# Shaping a minibinder against shikimate kinase

Our target is shikimate kinase from Cytophagales.

Target sequence: MKLGKIYLIGMPGSGKSYFGKQLASSVEFPFVDLDHEIELQEGKEISAIFSEKGEAHFRKVESKMLVSLSEKYPGAIISTGGGTPCFHKGMEYMKDHGITIFLEADRELLIERIARKDHRPLMQGDVENRVDELLKARLPIYRSAHISIEHRDIDLLLAAIKAL

Starting binder sequence: QVDPYPIFFEPLPKGLSREKAEELLRRFRPEEFGLEDDEVEVGIVYDDDDDDGDDPPPFFRVVFKRPFDLAEFRRLHRKMVAFLERLLQ

The two are predicted to dock like this:
């Protein structure tokens, strides 16, 4: 099976980076984390980009980085940010340039993981309410991915990719 | 502007001791893979930003500081897996 780019999509706390690293090892592909690459390019954390230049600026940078990485790597596992599919027609772009995988996660699990790993800003708000708002807004887009998985099973995922 | 570097990740055993982890890093020799010292950055990652639950394994991580084509990356990937298997047995 000849694999091209594989984009991992899902909420914060869905395990895109961890599963992505395992998948990359299994298929012998490089792993790329979109948010990390943005931080390297900008020389600052994403939270600082938001506070200094605003969300609209970040989403433009994010969209440009998505294209740049996609053009650079004919084969890679690309872990995207939670909002990457939702702005600048990001989902349409990814579906045109590779295989999109939505990593489903249980709502309660997302809340637990976000709360446990939450840093200062998210703990000031109701984490449960924020997760619900983001899911409501994003699920229709996430579910338009080529494949949605609930279980983190690489063999099952590869079989689903082959059936496309 | 910084060009993205390809990254090798390989899961390590969950029970890996700190001493064994440090041995893996100390014994990694870039020249055994045809690489210069400044062409790689090696480490072990114990935590994941997208936390996935109760006890993720650590990963052996190699950042390559030059571009490789995919075939070249896959050859190096296999050599690095073999290196890890030898030291973990």

All the structures and binding effects we discuss are computed predictions, not measurements.

## The second helix and first strand

We begin with L70R, in the binder's second helix, and the calculation rates it about level with the starting design, our baseline. Leu70 rests against the target's Phe29. Arginine keeps that contact, plausibly through its long aliphatic stem, and adds a hydrogen bond to the backbone of target Gly75. Other contacts come and go with no net benefit, so we keep leucine.

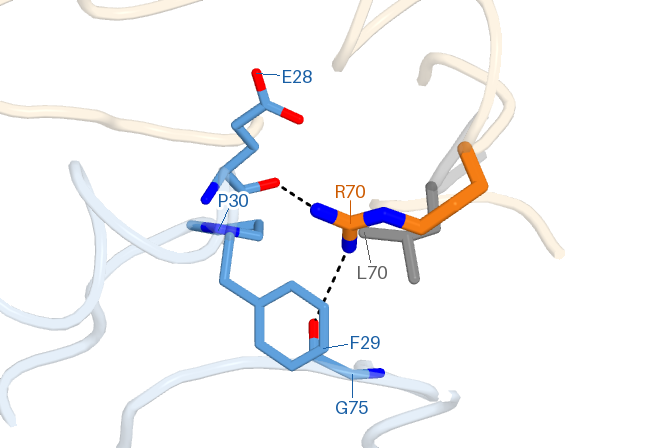
Here is L70R, with the old side chain in gray, the new one in orange, and target Glu28, Phe29, Pro30 and Gly75 in blue. These views use one predicted model apiece and draw its polar contacts as dashes; the discussion ignores those that don't recur across predictions.

The next mutant pairs F9Y, in the first strand, with D48E, in an acidic loop. The calculation shows no real preference. Tyrosine lies against target Lys21 and Phe31 just as phenylalanine does. Asp48 only grazes that lysine, and the longer glutamate finds no steady partner. Neither substitution is kept from this mutant.

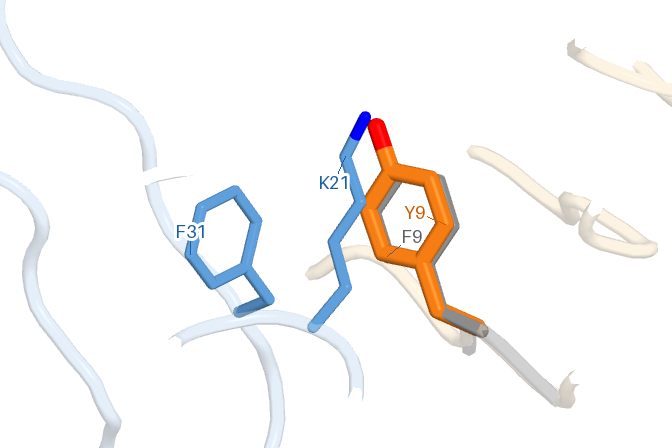
F9Y is shown beside target Lys21 and Phe31.

## The acidic loop

What about D48F? It is neither favored nor disfavored. In place of aspartate's glancing contact, we get a hydrogen bond from the binder's backbone to target Lys117. The ring itself finds nothing to lie against, which may be why it adds nothing, and Asp48 stays.

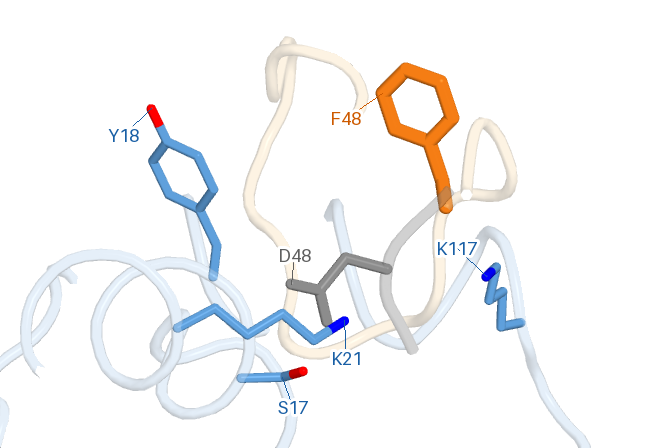
D48F is shown with target Ser17, Tyr18, Lys21 and Lys117.

One residue along, D49I also comes out even with the baseline. Asp49 hardly reaches target Lys117, whereas isoleucine leans on it and hydrogen-bonds to it through the binder's backbone. Binder Asp50 gains a salt bridge to the same lysine, but binder His77 loses its packing against target Ser25. A busier loop brings no predicted advantage, and the baseline stands.

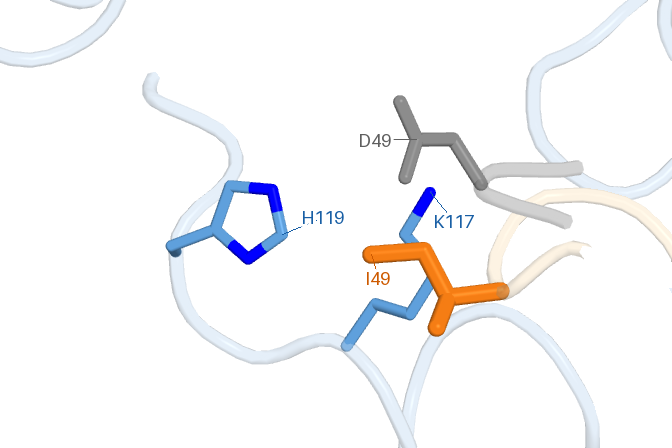
D49I appears next to target Lys117 and His119.

## The helix against target Glu28 and Phe29

Now take R74W, in the second helix. The calculation strongly disfavors it. Arg74 lies along target Glu28 and Phe29 and hydrogen-bonds to the target backbone at Val27 and Glu28. The mutant cannot be placed reliably, so we have no new contacts to inspect. We can infer that a rigid indole is a poor substitute for a flexible chain tipped with hydrogen-bond donors, and we retain arginine.

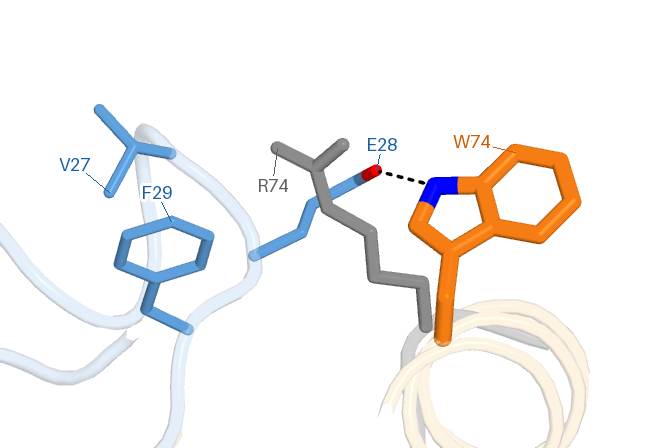
R74W is shown with target Val27, Glu28 and Phe29.

A helical turn away, L70V is disfavored by the calculation. Leucine reaches target Phe29, while the valine mutant yields no trustworthy arrangement of the complex. Since arginine is tolerated here, reach may matter more than hydrophobicity alone. Valine is shorter, and its branching near the backbone also suits a helix less well. Leu70 stays.

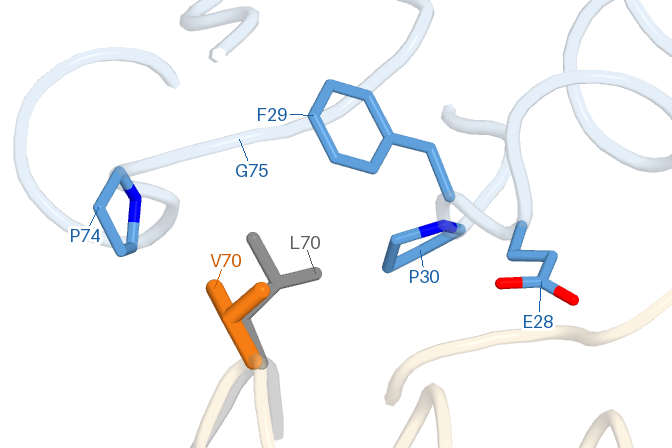
L70V appears among target Glu28, Phe29, Pro30, Pro74 and Gly75.

Back at position 74, we have R74N, which the calculation disfavors, though less severely than tryptophan. Again the binder's placement is uncertain. Asparagine can donate hydrogen bonds, but is probably too short to reach the target backbone and cover target Phe29 as arginine does. Both replacements suggest a need for length, flexibility and a polar tip together, so Arg74 remains.

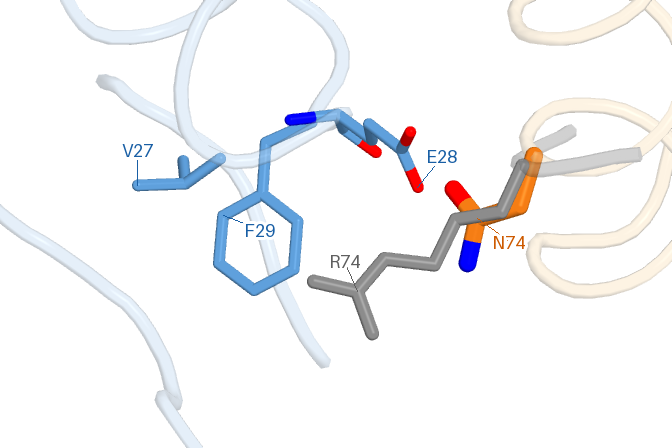
R74N is shown with target Val27, Glu28 and Phe29.

## Around target Tyr18 and Lys21

This mutant combines F9Y with D50F, and the calculation favors it. Tyr9 preserves the strand's contacts with target Lys21 and Phe31. In the loop, Asp50 only brushes target Gly13, while Phe50 settles against target Tyr18, one aromatic ring meeting another. Binder Asp51 also gains packing and a salt bridge with target Arg113, though binder Pro4 loses its backbone hydrogen bond to target Tyr73.

It is tempting to credit the new ring, but neither substitution appears alone here. Both enter the new baseline.

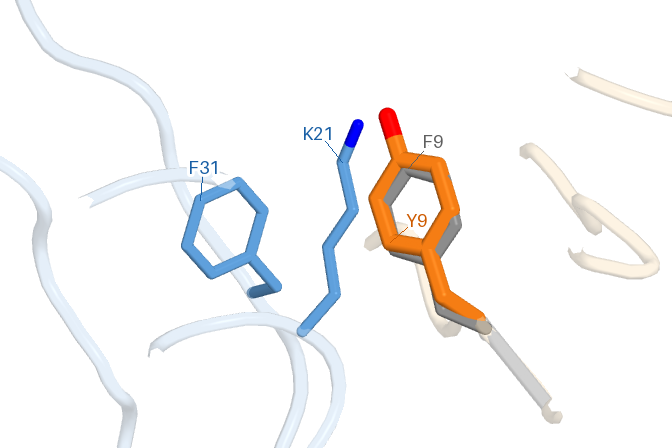
The F9Y substitution of this pair is shown with target Lys21 and Phe31.

Next comes P57A, in the third strand, and it too is favored. Proline presses against target Tyr18, whereas alanine makes a hydrogen bond to that residue from its own backbone. Replacing proline frees a backbone NH and loosens the local geometry, either of which could help the strand meet the tyrosine. Binder Asp51 loses its new hold on target Arg113, yet the mutant comes out ahead, and Ala57 joins the baseline.

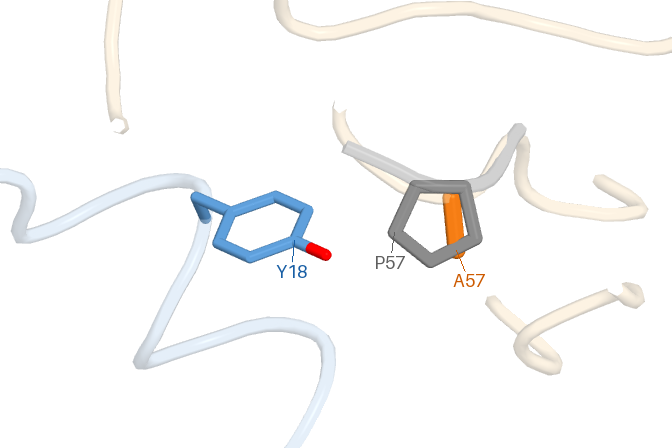
P57A is shown beside target Tyr18.

## The helix face and flanking loops

With F73Y, in the second helix, the calculation sees little difference. Phe73 touches target Glu28, Phe29 and Pro30, and tyrosine keeps the hydrophobic partners while letting go of the glutamate. Polar contacts appear elsewhere, including a salt bridge from binder Arg74 to target Glu28. Either ring seems able to cover this patch, and we keep phenylalanine.

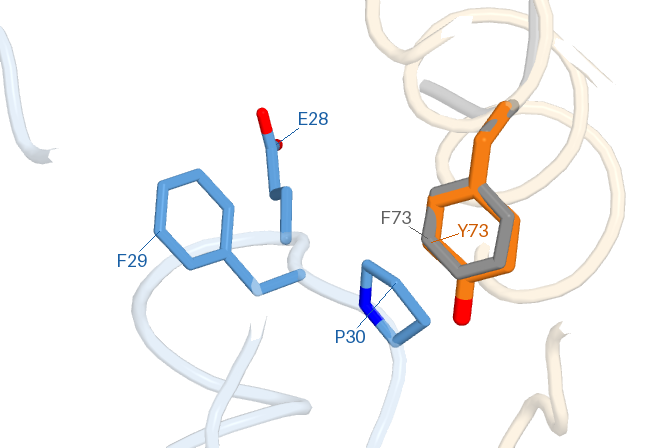
F73Y is shown with target Glu28, Phe29 and Pro30.

In the N-terminal loop, Y5N leaves the prediction essentially unchanged. Tyr5 uses its backbone to hydrogen-bond to target Tyr73, which asparagine merely skims. Binder Asp47 also loses a hydrogen bond to target Ser17 and a salt bridge to target Lys21. The contacts do not explain why these losses cost so little. Tyr5 stays.

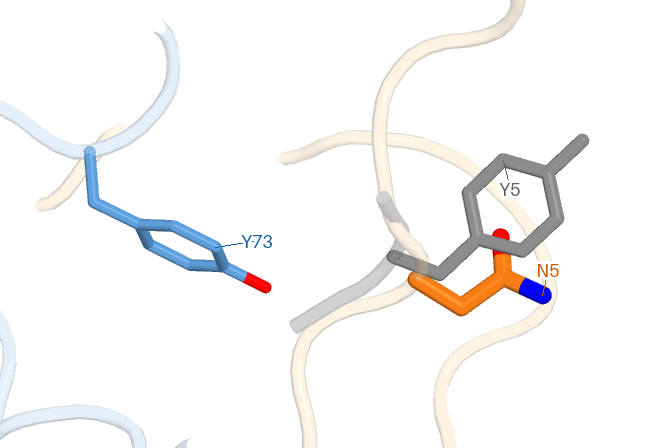
Y5N appears beside target Tyr73.

In the acidic loop, D51M is likewise a draw. Asp51 now scarcely touches target Arg113, and methionine lays its flexible, nonpolar side chain against it. Such a contact on a presumably mobile loop may be worth little, and we do not carry it forward.

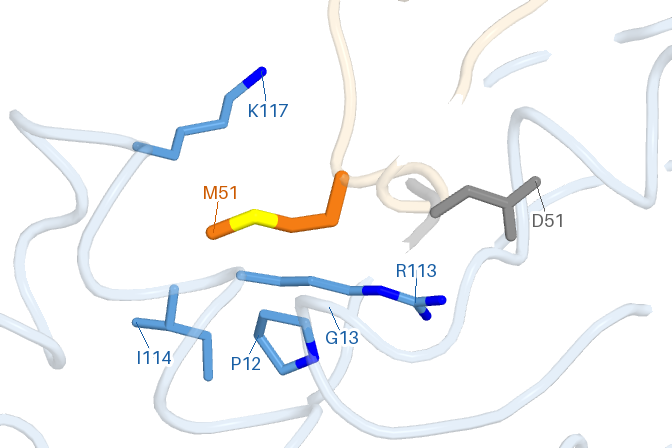
D51M is shown near target Pro12, Gly13, Arg113, Ile114 and Lys117, with the old binder laid onto the new pose.

Near the N-terminus we have V2Y, which is favored by the calculation. Valine makes only fleeting contact with target Ser68 and Lys72. Tyrosine reaches a helical surface formed by target Glu37, Leu40, Gln41 and Met65, and hydrogen-bonds to both the side chain and the backbone of that glutamate. A large ring with a polar tip seems well matched to this partly greasy, partly polar patch.

Elsewhere, binder Phe68 comes to rest on target Pro30, Tyr73 and Pro74, while binder Pro4 loses its packing against that tyrosine. Tyr2 becomes part of the baseline.

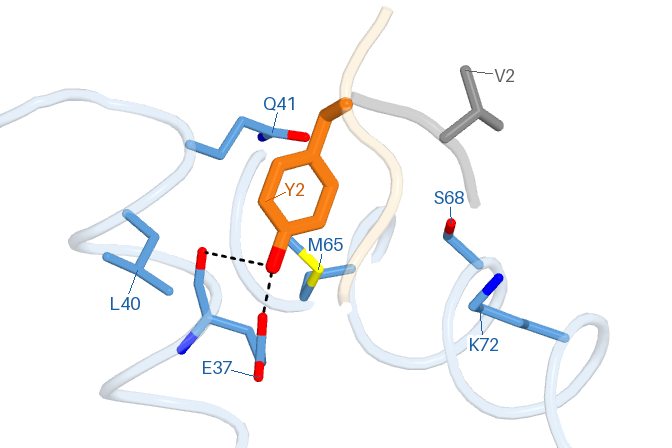
V2Y is shown with target Glu37, Leu40, Gln41, Met65, Ser68 and Lys72.

## The second strand and connecting loops

Consider D47E, in the second strand. The calculation is indifferent to it. Both acids hydrogen-bond to target Ser17, lie against target Tyr18 and form a salt bridge with target Lys21, so the site apparently accepts a carboxylate at either length. Binder Phe50 loses a backbone hydrogen bond to target Arg113, and we stay with aspartate.

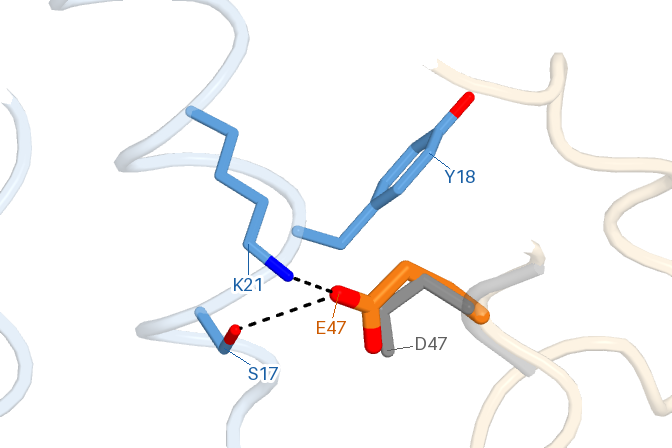
D47E appears with target Ser17, Tyr18 and Lys21.

F68L, in the loop before the second helix, comes out about equal to the baseline. Leucine keeps none of the ring's steady contacts with target Pro30, Tyr73 and Pro74. The binder shifts, its Asp47 loses its polar contacts, and its Asp49 gains a backbone hydrogen bond to target Lys117. We keep Phe68, though its packing appears dispensable.

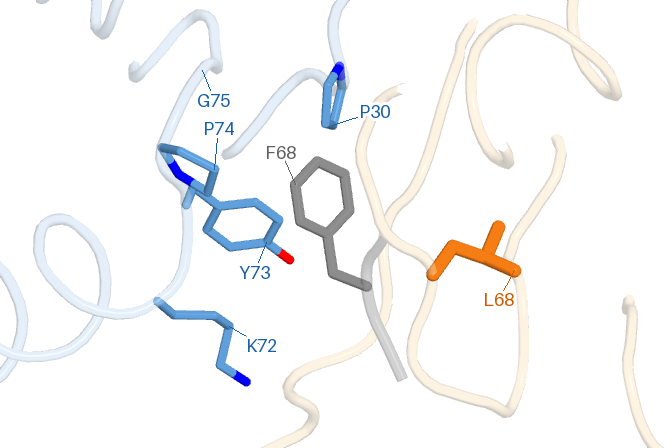
F68L is shown among target Pro30, Lys72, Tyr73, Pro74 and Gly75.

F50D restores the loop's original aspartate, and the calculation favors neither version. In the current baseline, Phe50 sits against target Arg116 and bonds through its backbone to target Arg113. Aspartate instead nestles against target Gly15, Lys16 and Ser17, hydrogen-bonding to the target backbone from Lys16 to Tyr18, as suits a carboxylate facing amide groups. Binder Asp51 also gains a salt bridge to target Lys117.

The loop seems to have alternative arrangements of similar merit, which cautions us against crediting Phe50 alone for the earlier gain. The baseline keeps phenylalanine.

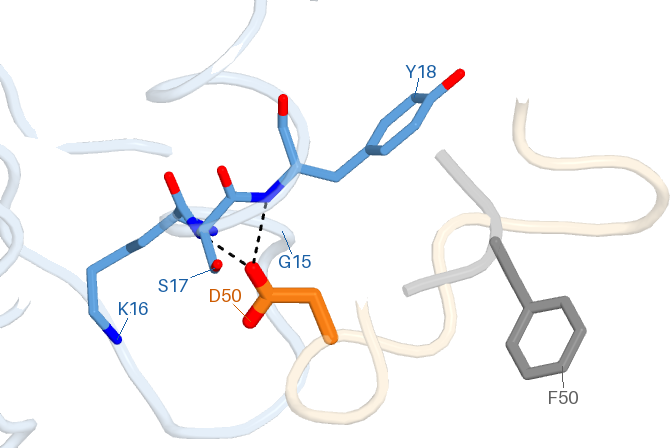
F50D is shown with target Gly15, Lys16, Ser17 and Tyr18, with the old binder laid onto the new pose.

Further along that loop is G53P, and the calculation favors it. Glycine has no lasting contact with the target, while proline sets its ring against target Arg116. Binder Phe50 gains packing against target Arg113, as does binder Ala57 against target Tyr18. Proline may help both by adding surface and by restraining a flexible loop. We carry it forward.

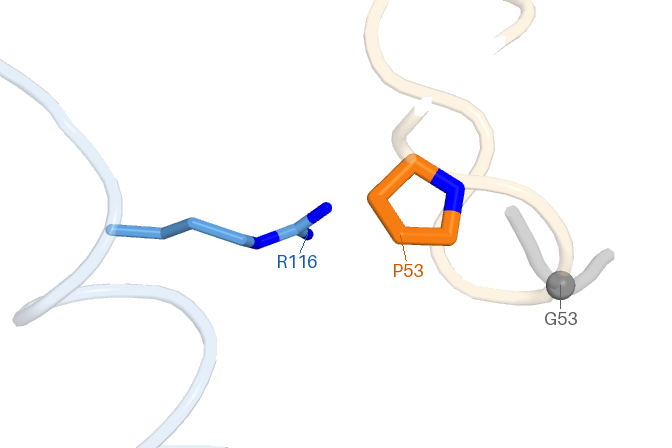
G53P appears beside target Arg116, with the old binder laid onto the new pose.

## The whole interface

The best design overall carries V2Y, F9Y, D50F, G53P and P57A. The calculation strongly favors it over the starting binder, and its interface is predicted with confidence.

Final binder sequence: QYDPYPIFYEPLPKGLSREKAEELLRRFRPEEFGLEDDEVEVGIVYDDDFDDPDDPAPFFRVVFKRPFDLAEFRRLHRKMVAFLERLLQ

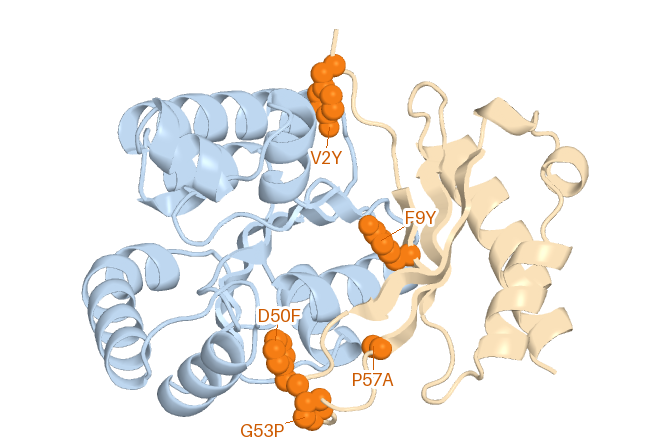
The final complex is shown with the target in pale blue, the binder in pale orange, and the side chains that differ from the start as orange spheres.

So what does this target want? On the binder's second helix, the predictions favor arginine at 74, reaching the target backbone at Val27 and Glu28, and a side chain at 70 long enough to meet target Phe29. Phenylalanine or tyrosine serves at 73. At the N-terminus, they favor tyrosine at 2, facing the patch around target Glu37. Near target Tyr18 and Arg116, they favor alanine over proline at binder position 57, but proline over glycine at 53. Binder Tyr9 and Phe50 are favored as a pair, and either acid suits position 47.

The modelled interface also rests on backbone pairing between binder Ile7 and target Phe31, the ring of binder Phe59 against target Tyr18, Lys21 and Gln22, and a salt bridge from binder Arg78 to target Glu28, though no mutant tests these positions.

The predictions give no reward for hydrophobic replacements at binder positions 48, 49 or 51. They argue against valine at 70, asparagine at 74 and, most of all, tryptophan at 74.